# Designing a minibinder against the ascorbate-specific PTS EIIA component

The chosen site on the EIIA component of the ascorbate-specific phosphotransferase system (PTS) posed a mixed chemical problem. A helix exposed small and branched nonpolar side chains close to acidic ones, while the neighboring loops combined hydrophobic residues with histidines. A binder had to cover the oily surface while accommodating the polar groups around it. All structures and binding outcomes described here came from a predictive model, and none was measured in an assay.

Target sequence: MALPALPDSAIVIASPVDDWRAAVGVVGAALVASGAALEGYGDEMVRMIDEHGPYVVIAPGLALAHARPGDSVVRDGLAVVTLAEPVPFGHPHNDPVSVVLGLALPTVGAHLESVADLANIFNDASVIPALAAATTADEIRRLMGVPA

Starting binder sequence: MRLFELLLEEIRRILRSSFSPVVKLEILGYLIFLAKEDLDEGEIEAVFEEFEDEVDDDDEEVQEAYDYYRRRFFRR

The two are predicted to dock like this:
Amino acid sequence: MALPALPDSAIVIASPVDDWRAAVGVVGAALVASGAALEGYGDEMVRMIDEHGPYVVIAPGLALAHARPGDSVVRDGLAVVTLAEPVPFGHPHNDPVSVVLGLALPTVGAHLESVADLANIFNDASVIPALAAATTADEIRRLMGVPA
Amino acid sequence: MRLFELLLEEIRRILRSSFSPVVKLEILGYLIFLAKEDLDEGEIEAVFEEFEDEVDDDDEEVQEAYDYYRRRFFRR
Repeated sequence: MALPALPDSAIVIASPVDDWRAAVGVVGAALVASGAALEGYGDEMVRMIDEHGPYVVIAPGLALAHARPGDSVVRDGLAVVTLAEPVPFGHPHNDPVSVVLGLALPTVGAHLESVADLANIFNDASVIPALAAATTADEIRRLMGVPA
Repeated sequence: MRLFELLLEEIRRILRSSFSPVVKLEILGYLIFLAKEDLDEGEIEAVFEEFEDEVDDDDEEVQEAYDYYRRRFFRR
């Protein structure tokens, strides 16, 4: 399955947040603004991390936030937030985080496929730093291999 | 396709990647976490067996990460 499209409303560049809760909040707001998720989705994402720890930090500099599949997901959605300054999530190896992705997907199966597709993109170690340095939405989309 | 078969397929894609063993474990843990409500313990064990079959690493950090994730999923 292909990754969700990335409209401008799902991209936030150089967000000036100071901590991971704020960073995840920005990602959740982008998923809501792009129409993928209902209000409150960012709070659901924060709760996942509060309850289960920073498992979302899956590679150096990269967090992949999500909430449980369910009624808060309107349609397949991907959001990309780059941070003006890296922030720690509390991960022993992959902190600090410079790029926070958000996924809103209706089923666990779709989620598994998207995570694996994202992992293949980030298997190129240059991609995370390039995203963190990006200055335009088109640059973000090109690095992610997704349309608007 | 059954969720377990899909999970195993996606895990194998990650295991064949150039990620470090610790990062592979992080992604593996993430994928299992997504799917765990729909899997039994034998299926979860099989995912860890895939890691063991593909990664031959005596590094203490890798062993500590492996033990951490294994305990998390068998302490329901």

The 76-residue binder met the target mainly through its first two helices and the loop between them. Helix 1 lay along the target helix running from V108 to N123, and helix 2 set binder Y30 among target Y55, V56, I58, L64, H66 and V115. Each mutant was made from the running best and compared with it.

## L31→M

Computed binding went up with L31→M, in binder helix 2, and this mutant became the running best. Methionine covered target L112 and V115 just as leucine had, while binder L6 lost touch with target L112. A flexible, unbranched chain may have fitted this nonpolar patch more comfortably, though the contacts alone did not explain the gain.

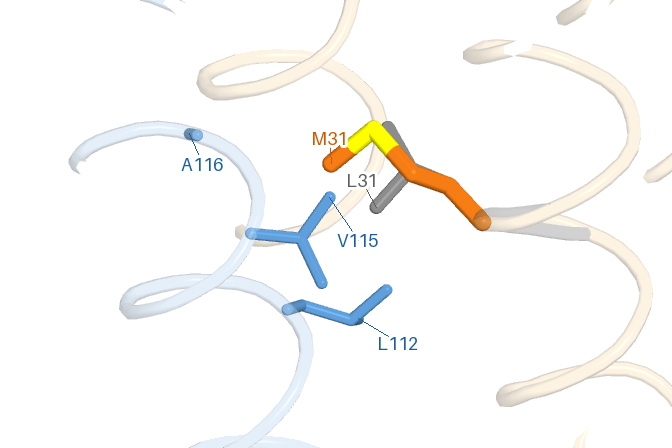
Binder L31→M beside target L112, V115 and A116, with the old side chain in gray, the new one in orange and target residues in blue. The close-ups each come from a single predicted structure, whose polar contacts are dashed; some don't hold up in repeat predictions, and the text doesn't count them.

## E26→L

E26→L, also in helix 2, was predicted to destabilize the complex severely and was dropped. Glutamate had rested against target I58 and hydrogen-bonded to target H91. Leucine kept the first contact but could not make the second, which suggests that this histidine-bearing loop needed a polar partner.

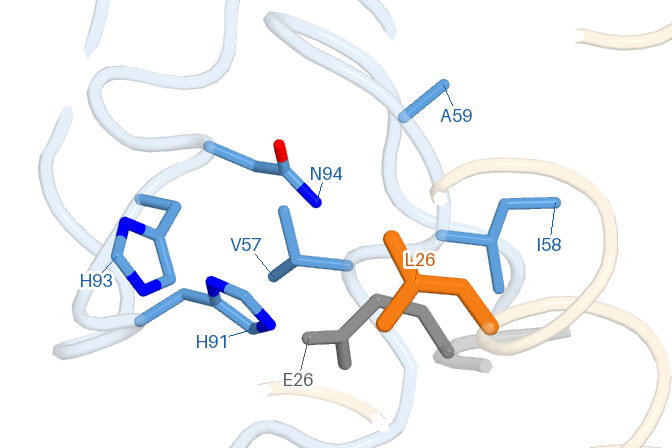
Binder E26→L near target I58, H91, H93 and N94.

## E61→T

Predicted affinity was essentially unchanged by E61→T, in helix 4, so E61 stayed. The glutamate had touched target H93 and formed a hydrogen bond with it, whereas the shorter threonine made no lasting contact with the target. That bond apparently contributed little.

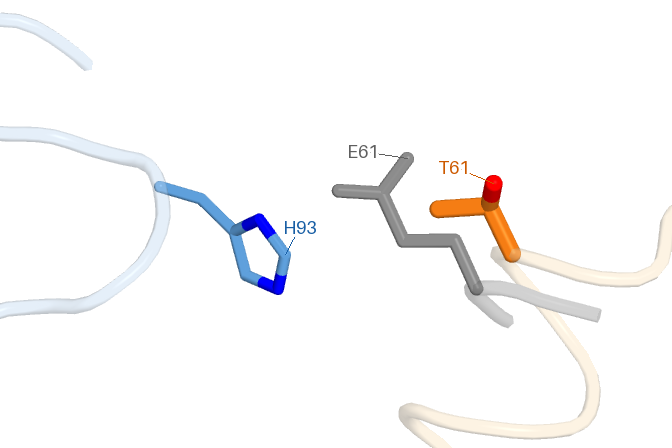
Binder E61→T near target H93.

## E10→Q

The helix 1 mutant E10→Q outperformed the running best in silico and took its place. Glutamate had lain against target E113 and A116, bringing two negative charges close together. Glutamine kept those contacts and added target L112, while binder M31 gained target A116. Swapping the acid for a neutral amide of similar size probably relieved the repulsion.

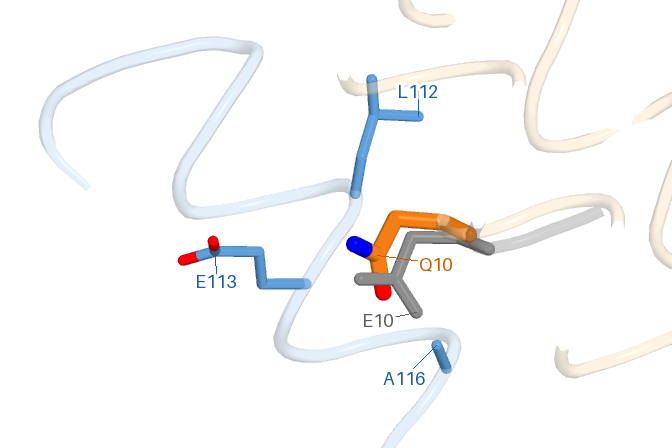
Binder E10→Q beside target L112, E113 and A116.

## F19→M

F19→M, in the loop after helix 1, was predicted to be harmless but brought no gain, and it was not kept. Phenylalanine had touched target A119, F122 and N123. Methionine gave up F122 but retained the others, along with the backbone hydrogen bond to N123. An aromatic ring thus seemed dispensable here.

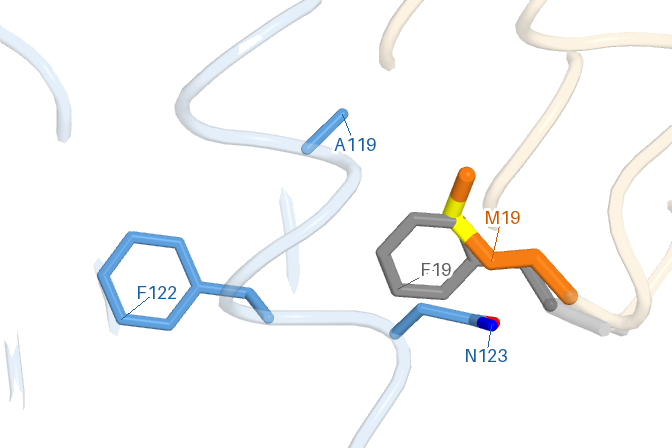
Binder F19→M beside target A119, F122 and N123.

## Q10→N/F33→Q

Computed binding held level with Q10→N/F33→Q, and the running best stood. In helix 1, asparagine reached target L112, E113 and A116 as glutamine had. In helix 2, phenylalanine had leaned on target M48, H52 and Y55; glutamine lost M48, stayed against the other two and hydrogen-bonded to H52. The pair was tolerated, although opposing effects could have cancelled.

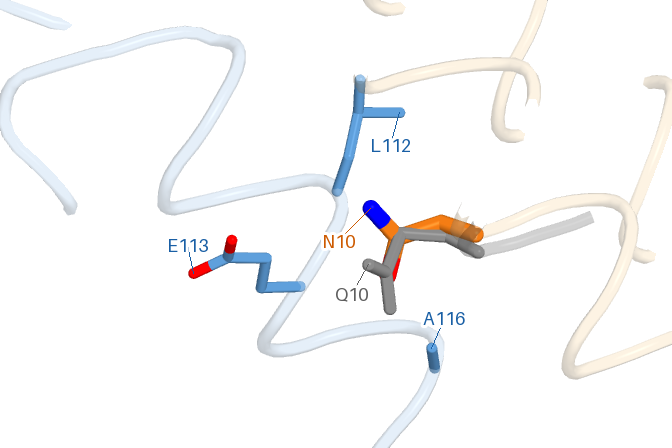
Binder Q10→N beside target L112, E113 and A116.

## D38→W

D38→W, in the loop after helix 2, performed about as well as the running best in silico and was set aside. Aspartate had only grazed target V108, and tryptophan settled against it. Extra nonpolar contact at this edge of the site evidently offered little.

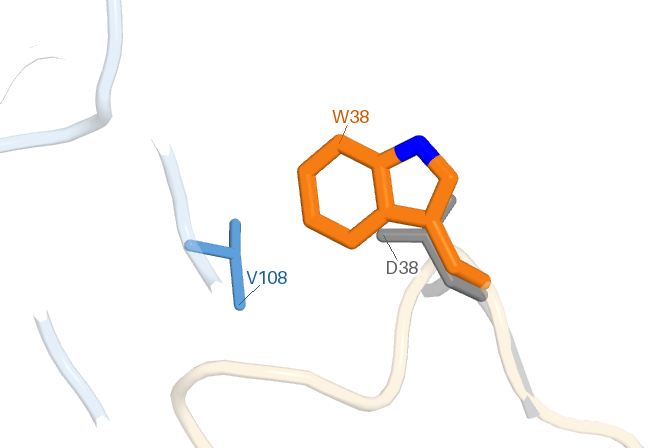
Binder D38→W near target V108.

## L6→A

Predicted affinity decreased with L6→A, in helix 1, so leucine was retained. It had lain across target G109 and E113, where the glycine leaves room for an approaching side chain, and alanine made no sustained contact. Cutting the chain to a methyl group may have left a gap or weakened the binder's own packing.

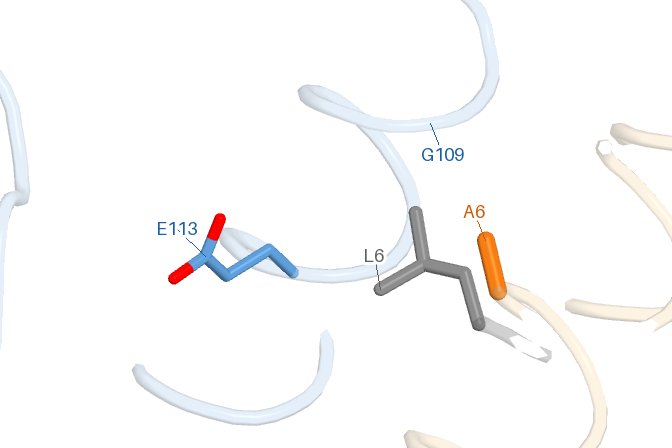
Binder L6→A near target G109 and E113.

## L3→F/E26→N/F33→H/L34→M

The mutant L3→F/E26→N/F33→H/L34→M underperformed in silico and was discarded. In helix 1, F3 added target L112 to the existing contact with target V108. In helix 2, N26 traded the hydrogen bond with target H91 for one with the backbone of target I58, H33 lost target M48, and M34 kept leucine's contacts with target H66, H111 and L112.

Binder S18 also lost its backbone hydrogen bond to target N123. Removing the acid at position 26 may have contributed, but no single replacement could be blamed.

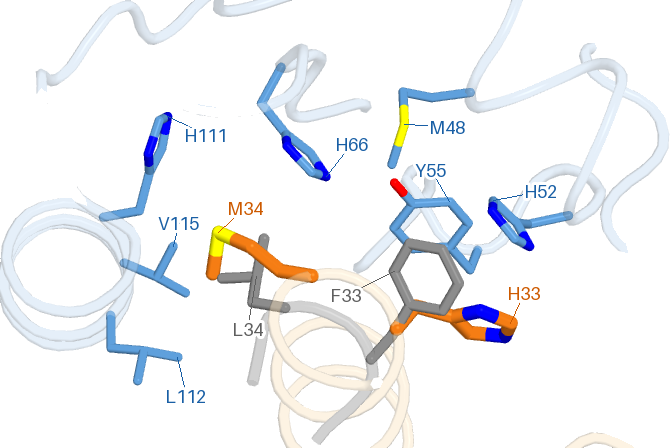
Binder L34→M and F33→H among target M48, H52, Y55, H66, H111 and L112.

## L3→Y

L3→Y, near the start of helix 1, was predicted to be harmful and was not adopted. Tyrosine kept leucine's contact with target V108 and extended to target G109. The contacts did not account for the decline, though a bulky, rigid ring may have been awkward to fit at this end of the target helix.

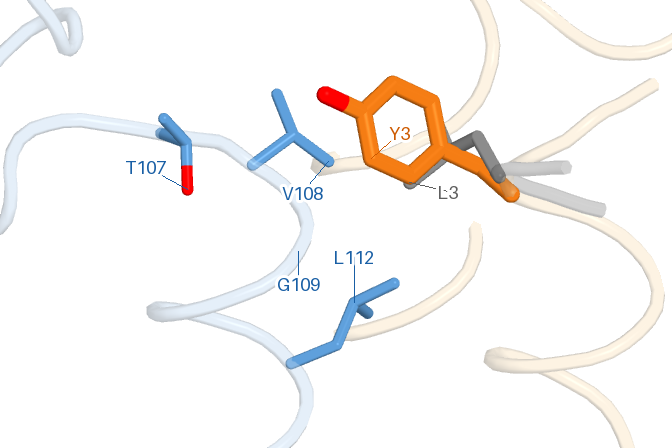
Binder L3→Y near target V108, G109 and L112.

## L7→M/Q10→L/F19→L/V23→Y

L7→M/Q10→L/F19→L/V23→Y left computed binding about where it was, and none of it was carried forward. In helix 1, M7 stayed on target L112, while L10 kept target L112 and E113 but lost A116. In the loop, L19 gave up target A119 and F122 and the backbone bond to N123, though it still touched that asparagine. In helix 2, valine had only skimmed target I58, A59 and P60, whereas Y23 reached target I58, A119 and F122 and hydrogen-bonded to the A119 backbone.

Elsewhere, binder I27 gained target A119, but binder R13 lost target A116, binder F33 lost target M48, and binder S18 lost its backbone bond to target N123. Gains and losses may have offset each other.

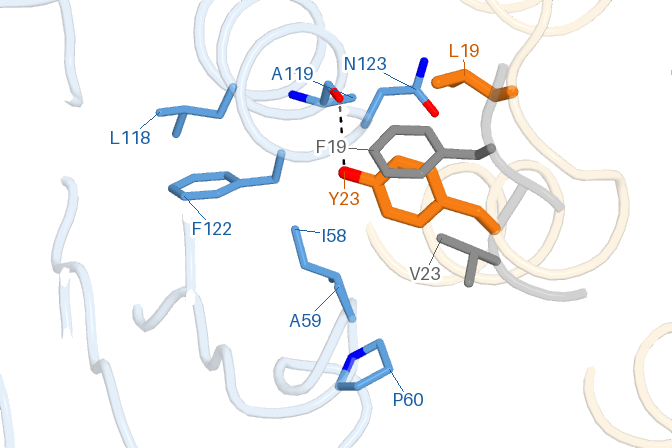
Binder V23→Y and F19→L near target I58, A119, F122 and N123.

## E26→D/F33→Q

Predicted affinity increased sharply with E26→D/F33→Q, both in helix 2, making this the running best. The shorter acid stayed against target I58, now touched target H93, and exchanged the hydrogen bond to target H91 for bonds to H93 and N94. Q33 again gave up target M48, kept H52 and Y55, and hydrogen-bonded to H52. Binder V22 and V23 also came to rest on target H93 and A59, respectively.

Aspartate may have let the helix sit closer to the target's loops. Neither replacement was tested alone, however, so the credit belonged to the pair.

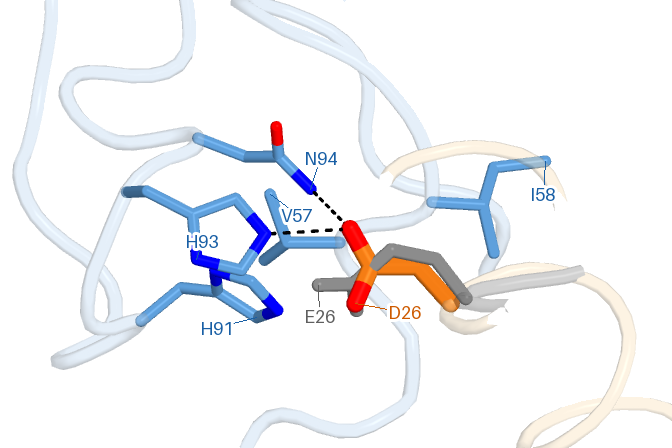
Binder E26→D near target I58, H91, H93 and N94.

## I14→V/S17→T/F19→L/V23→T

I14→V/S17→T/F19→L/V23→T was predicted to stabilize the complex and became the running best. In helix 1, V14 sat against target A116 and A119, which isoleucine had only brushed. In the loop, T17 met target N120 and N123, where serine had scarcely reached N123, and L19 lost target F122 but kept A119, N123 and the backbone bond. In helix 2, T23 touched target A59 as valine had.

Binder I27 gained target I58, and binder Y30 formed a hydrogen bond to target H111. Smaller side chains at positions 14 and 19 may have allowed a snugger fit against the alanine-rich surface, but the individual contributions were not separated.

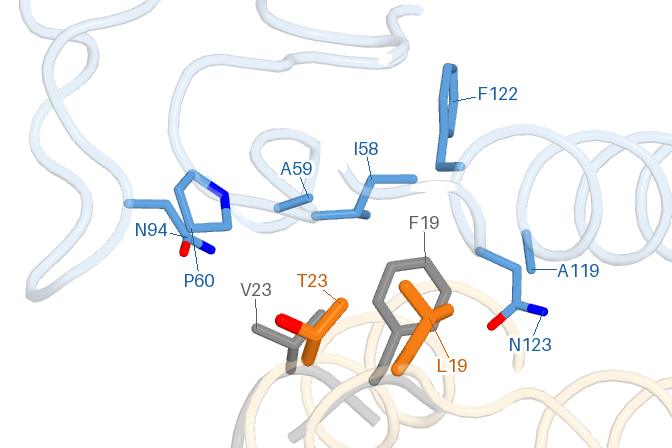
Binder F19→L and V23→T near target A59, A119, F122 and N123.

## Y68→H

Computed binding barely moved with Y68→H, in helix 4, and tyrosine was left in place. Neither side chain made a persistent contact with the target, consistent with a position outside the interface.

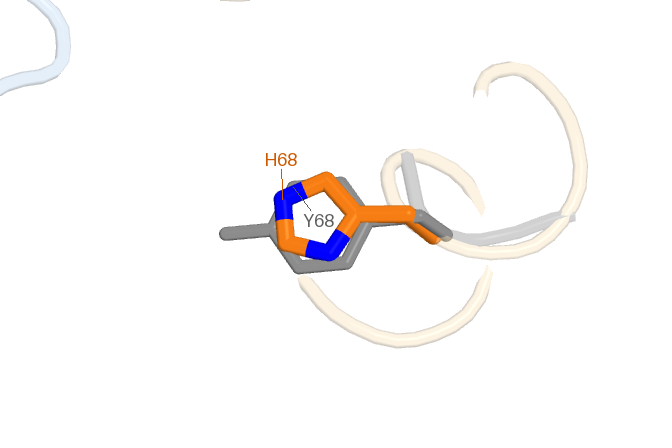
Binder Y68→H, with no target residue close enough to be drawn.

## L6→P/V22→P/Q33→R/L34→I

Computed binding went down for L6→P/V22→P/Q33→R/L34→I, which was dropped. P6, in helix 1, lost target G109 and E113, and P22, in helix 2, lost target H93. Farther along helix 2, R33 preserved the contacts with target H52 and Y55, including the hydrogen bond, and I34 preserved those with target H66, H111 and L112.

Binder D26 also lay less closely against target H93, and binder M31 lost target A116. Proline lacks the backbone hydrogen that helices use for bonding, so the prolines were plausible but unconfirmed causes.

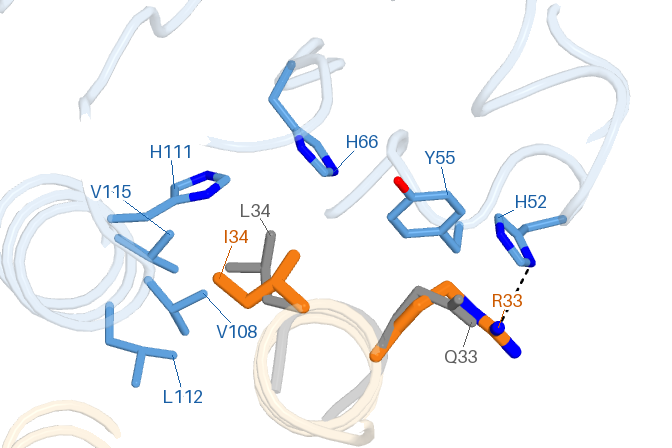
Binder L34→I and Q33→R among target H52, Y55, H66, H111 and L112.

## V22→L

V22→L, in helix 2, made no appreciable difference to predicted affinity, so valine remained. Both side chains rested on target H93, and the larger one found no new partner. Either aliphatic group seemed adequate for this contact.

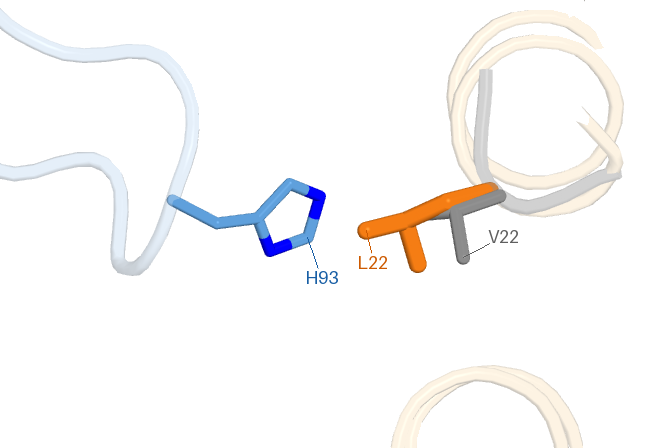
Binder V22→L beside target H93.

## R13→Q/V22→W/L34→Y/A35→K

R13→Q/V22→W/L34→Y/A35→K underperformed badly in silico and was not kept. In helix 1, arginine had touched target A116 and formed a salt bridge with target D117, whereas Q13 only grazed target A116 and N120. In helix 2, W22 stayed on target H93, and K35 pressed on target V108, which alanine had hardly reached. Y34 kept target H66 and H111 but exchanged L112 for P69 and V108.

Binder L6 shifted from target E113 toward L112, and binder D26 no longer nestled against target H93. The lost salt bridge and the added bulk were both credible causes, and this mutant could not distinguish them.

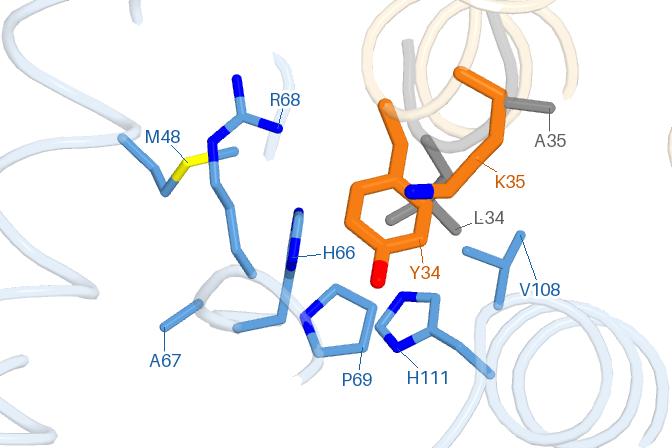
Binder L34→Y and A35→K near target H66, P69, V108 and H111.

## L6→Q

L6→Q, in helix 1, was predicted to be neither helpful nor harmful, and the running best stayed. Glutamine lost leucine's contact with target E113 and only skimmed target G109, while binder M31 lost target A116. Since alanine had been predicted to do harm here, side-chain length may have mattered more than hydrophobicity, though the target contacts did not explain the difference.

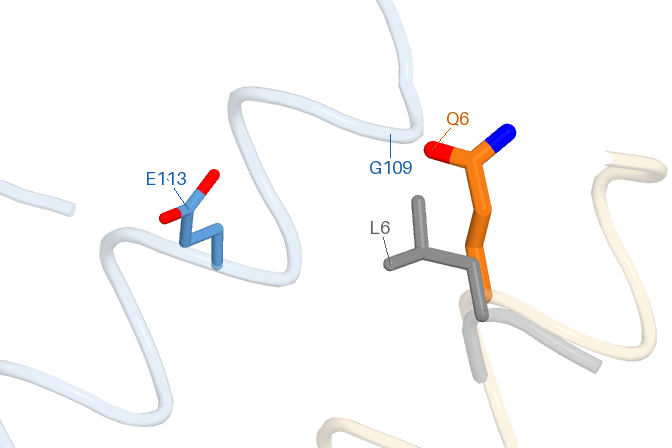
Binder L6→Q near target G109 and E113.

## The final design

The best design overall carried E10→Q/I14→V/S17→T/F19→L/V23→T/E26→D/L31→M/F33→Q. Its computed binding was far better than that of the starting design, and its interface was modelled with confidence.

Final binder sequence: MRLFELLLEQIRRVLRTSLSPVTKLDILGYMIQLAKEDLDEGEIEAVFEEFEDEVDDDDEEVQEAYDYYRRRFFRR

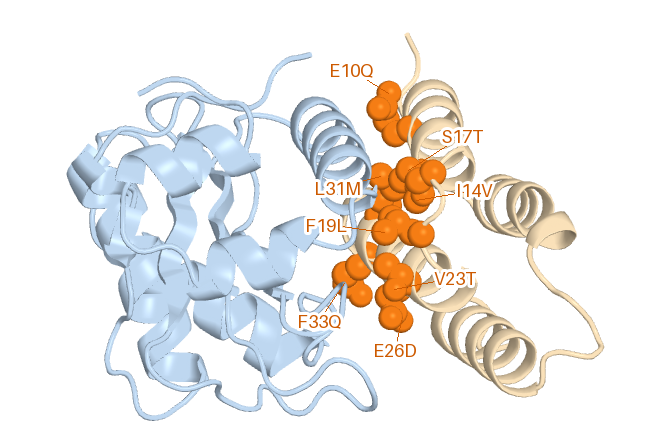
The whole final complex, with the target in pale blue, the binder in pale orange and the side chains that differ from the start as orange spheres.

## What the predictions favored at this site

The predictions favored moderately sized nonpolar side chains along the target helix: binder L3 on target V108, binder L7, M31 and L34 around target L112, and binder V14 and L19 near target A119. Binder position 10 did better uncharged beside target E113, and position 6 accepted leucine or glutamine. Binder Y30 lay at the center, hydrogen-bonding to target H111 and the L64 backbone, although its importance was never tested by replacement.

Around this core, the best design placed polar partners. Binder D26 bonded to target H93 and N94, and binder Q33 to target H52, a pair that gave the largest predicted gain. Binder R13 formed a salt bridge with target D117, and the binder loop at S18 and L19 hydrogen-bonded to target N123.

The predictions argued most clearly against leucine in place of the acid at binder position 26, and also against glutamate at 10, alanine at 6 and tyrosine at 3. Helical prolines, loss of R13 and extra bulk at 34 and 35 looked unfavorable, but only within combined mutants. Changes at binder positions 38, 61 and 68 offered no predicted benefit.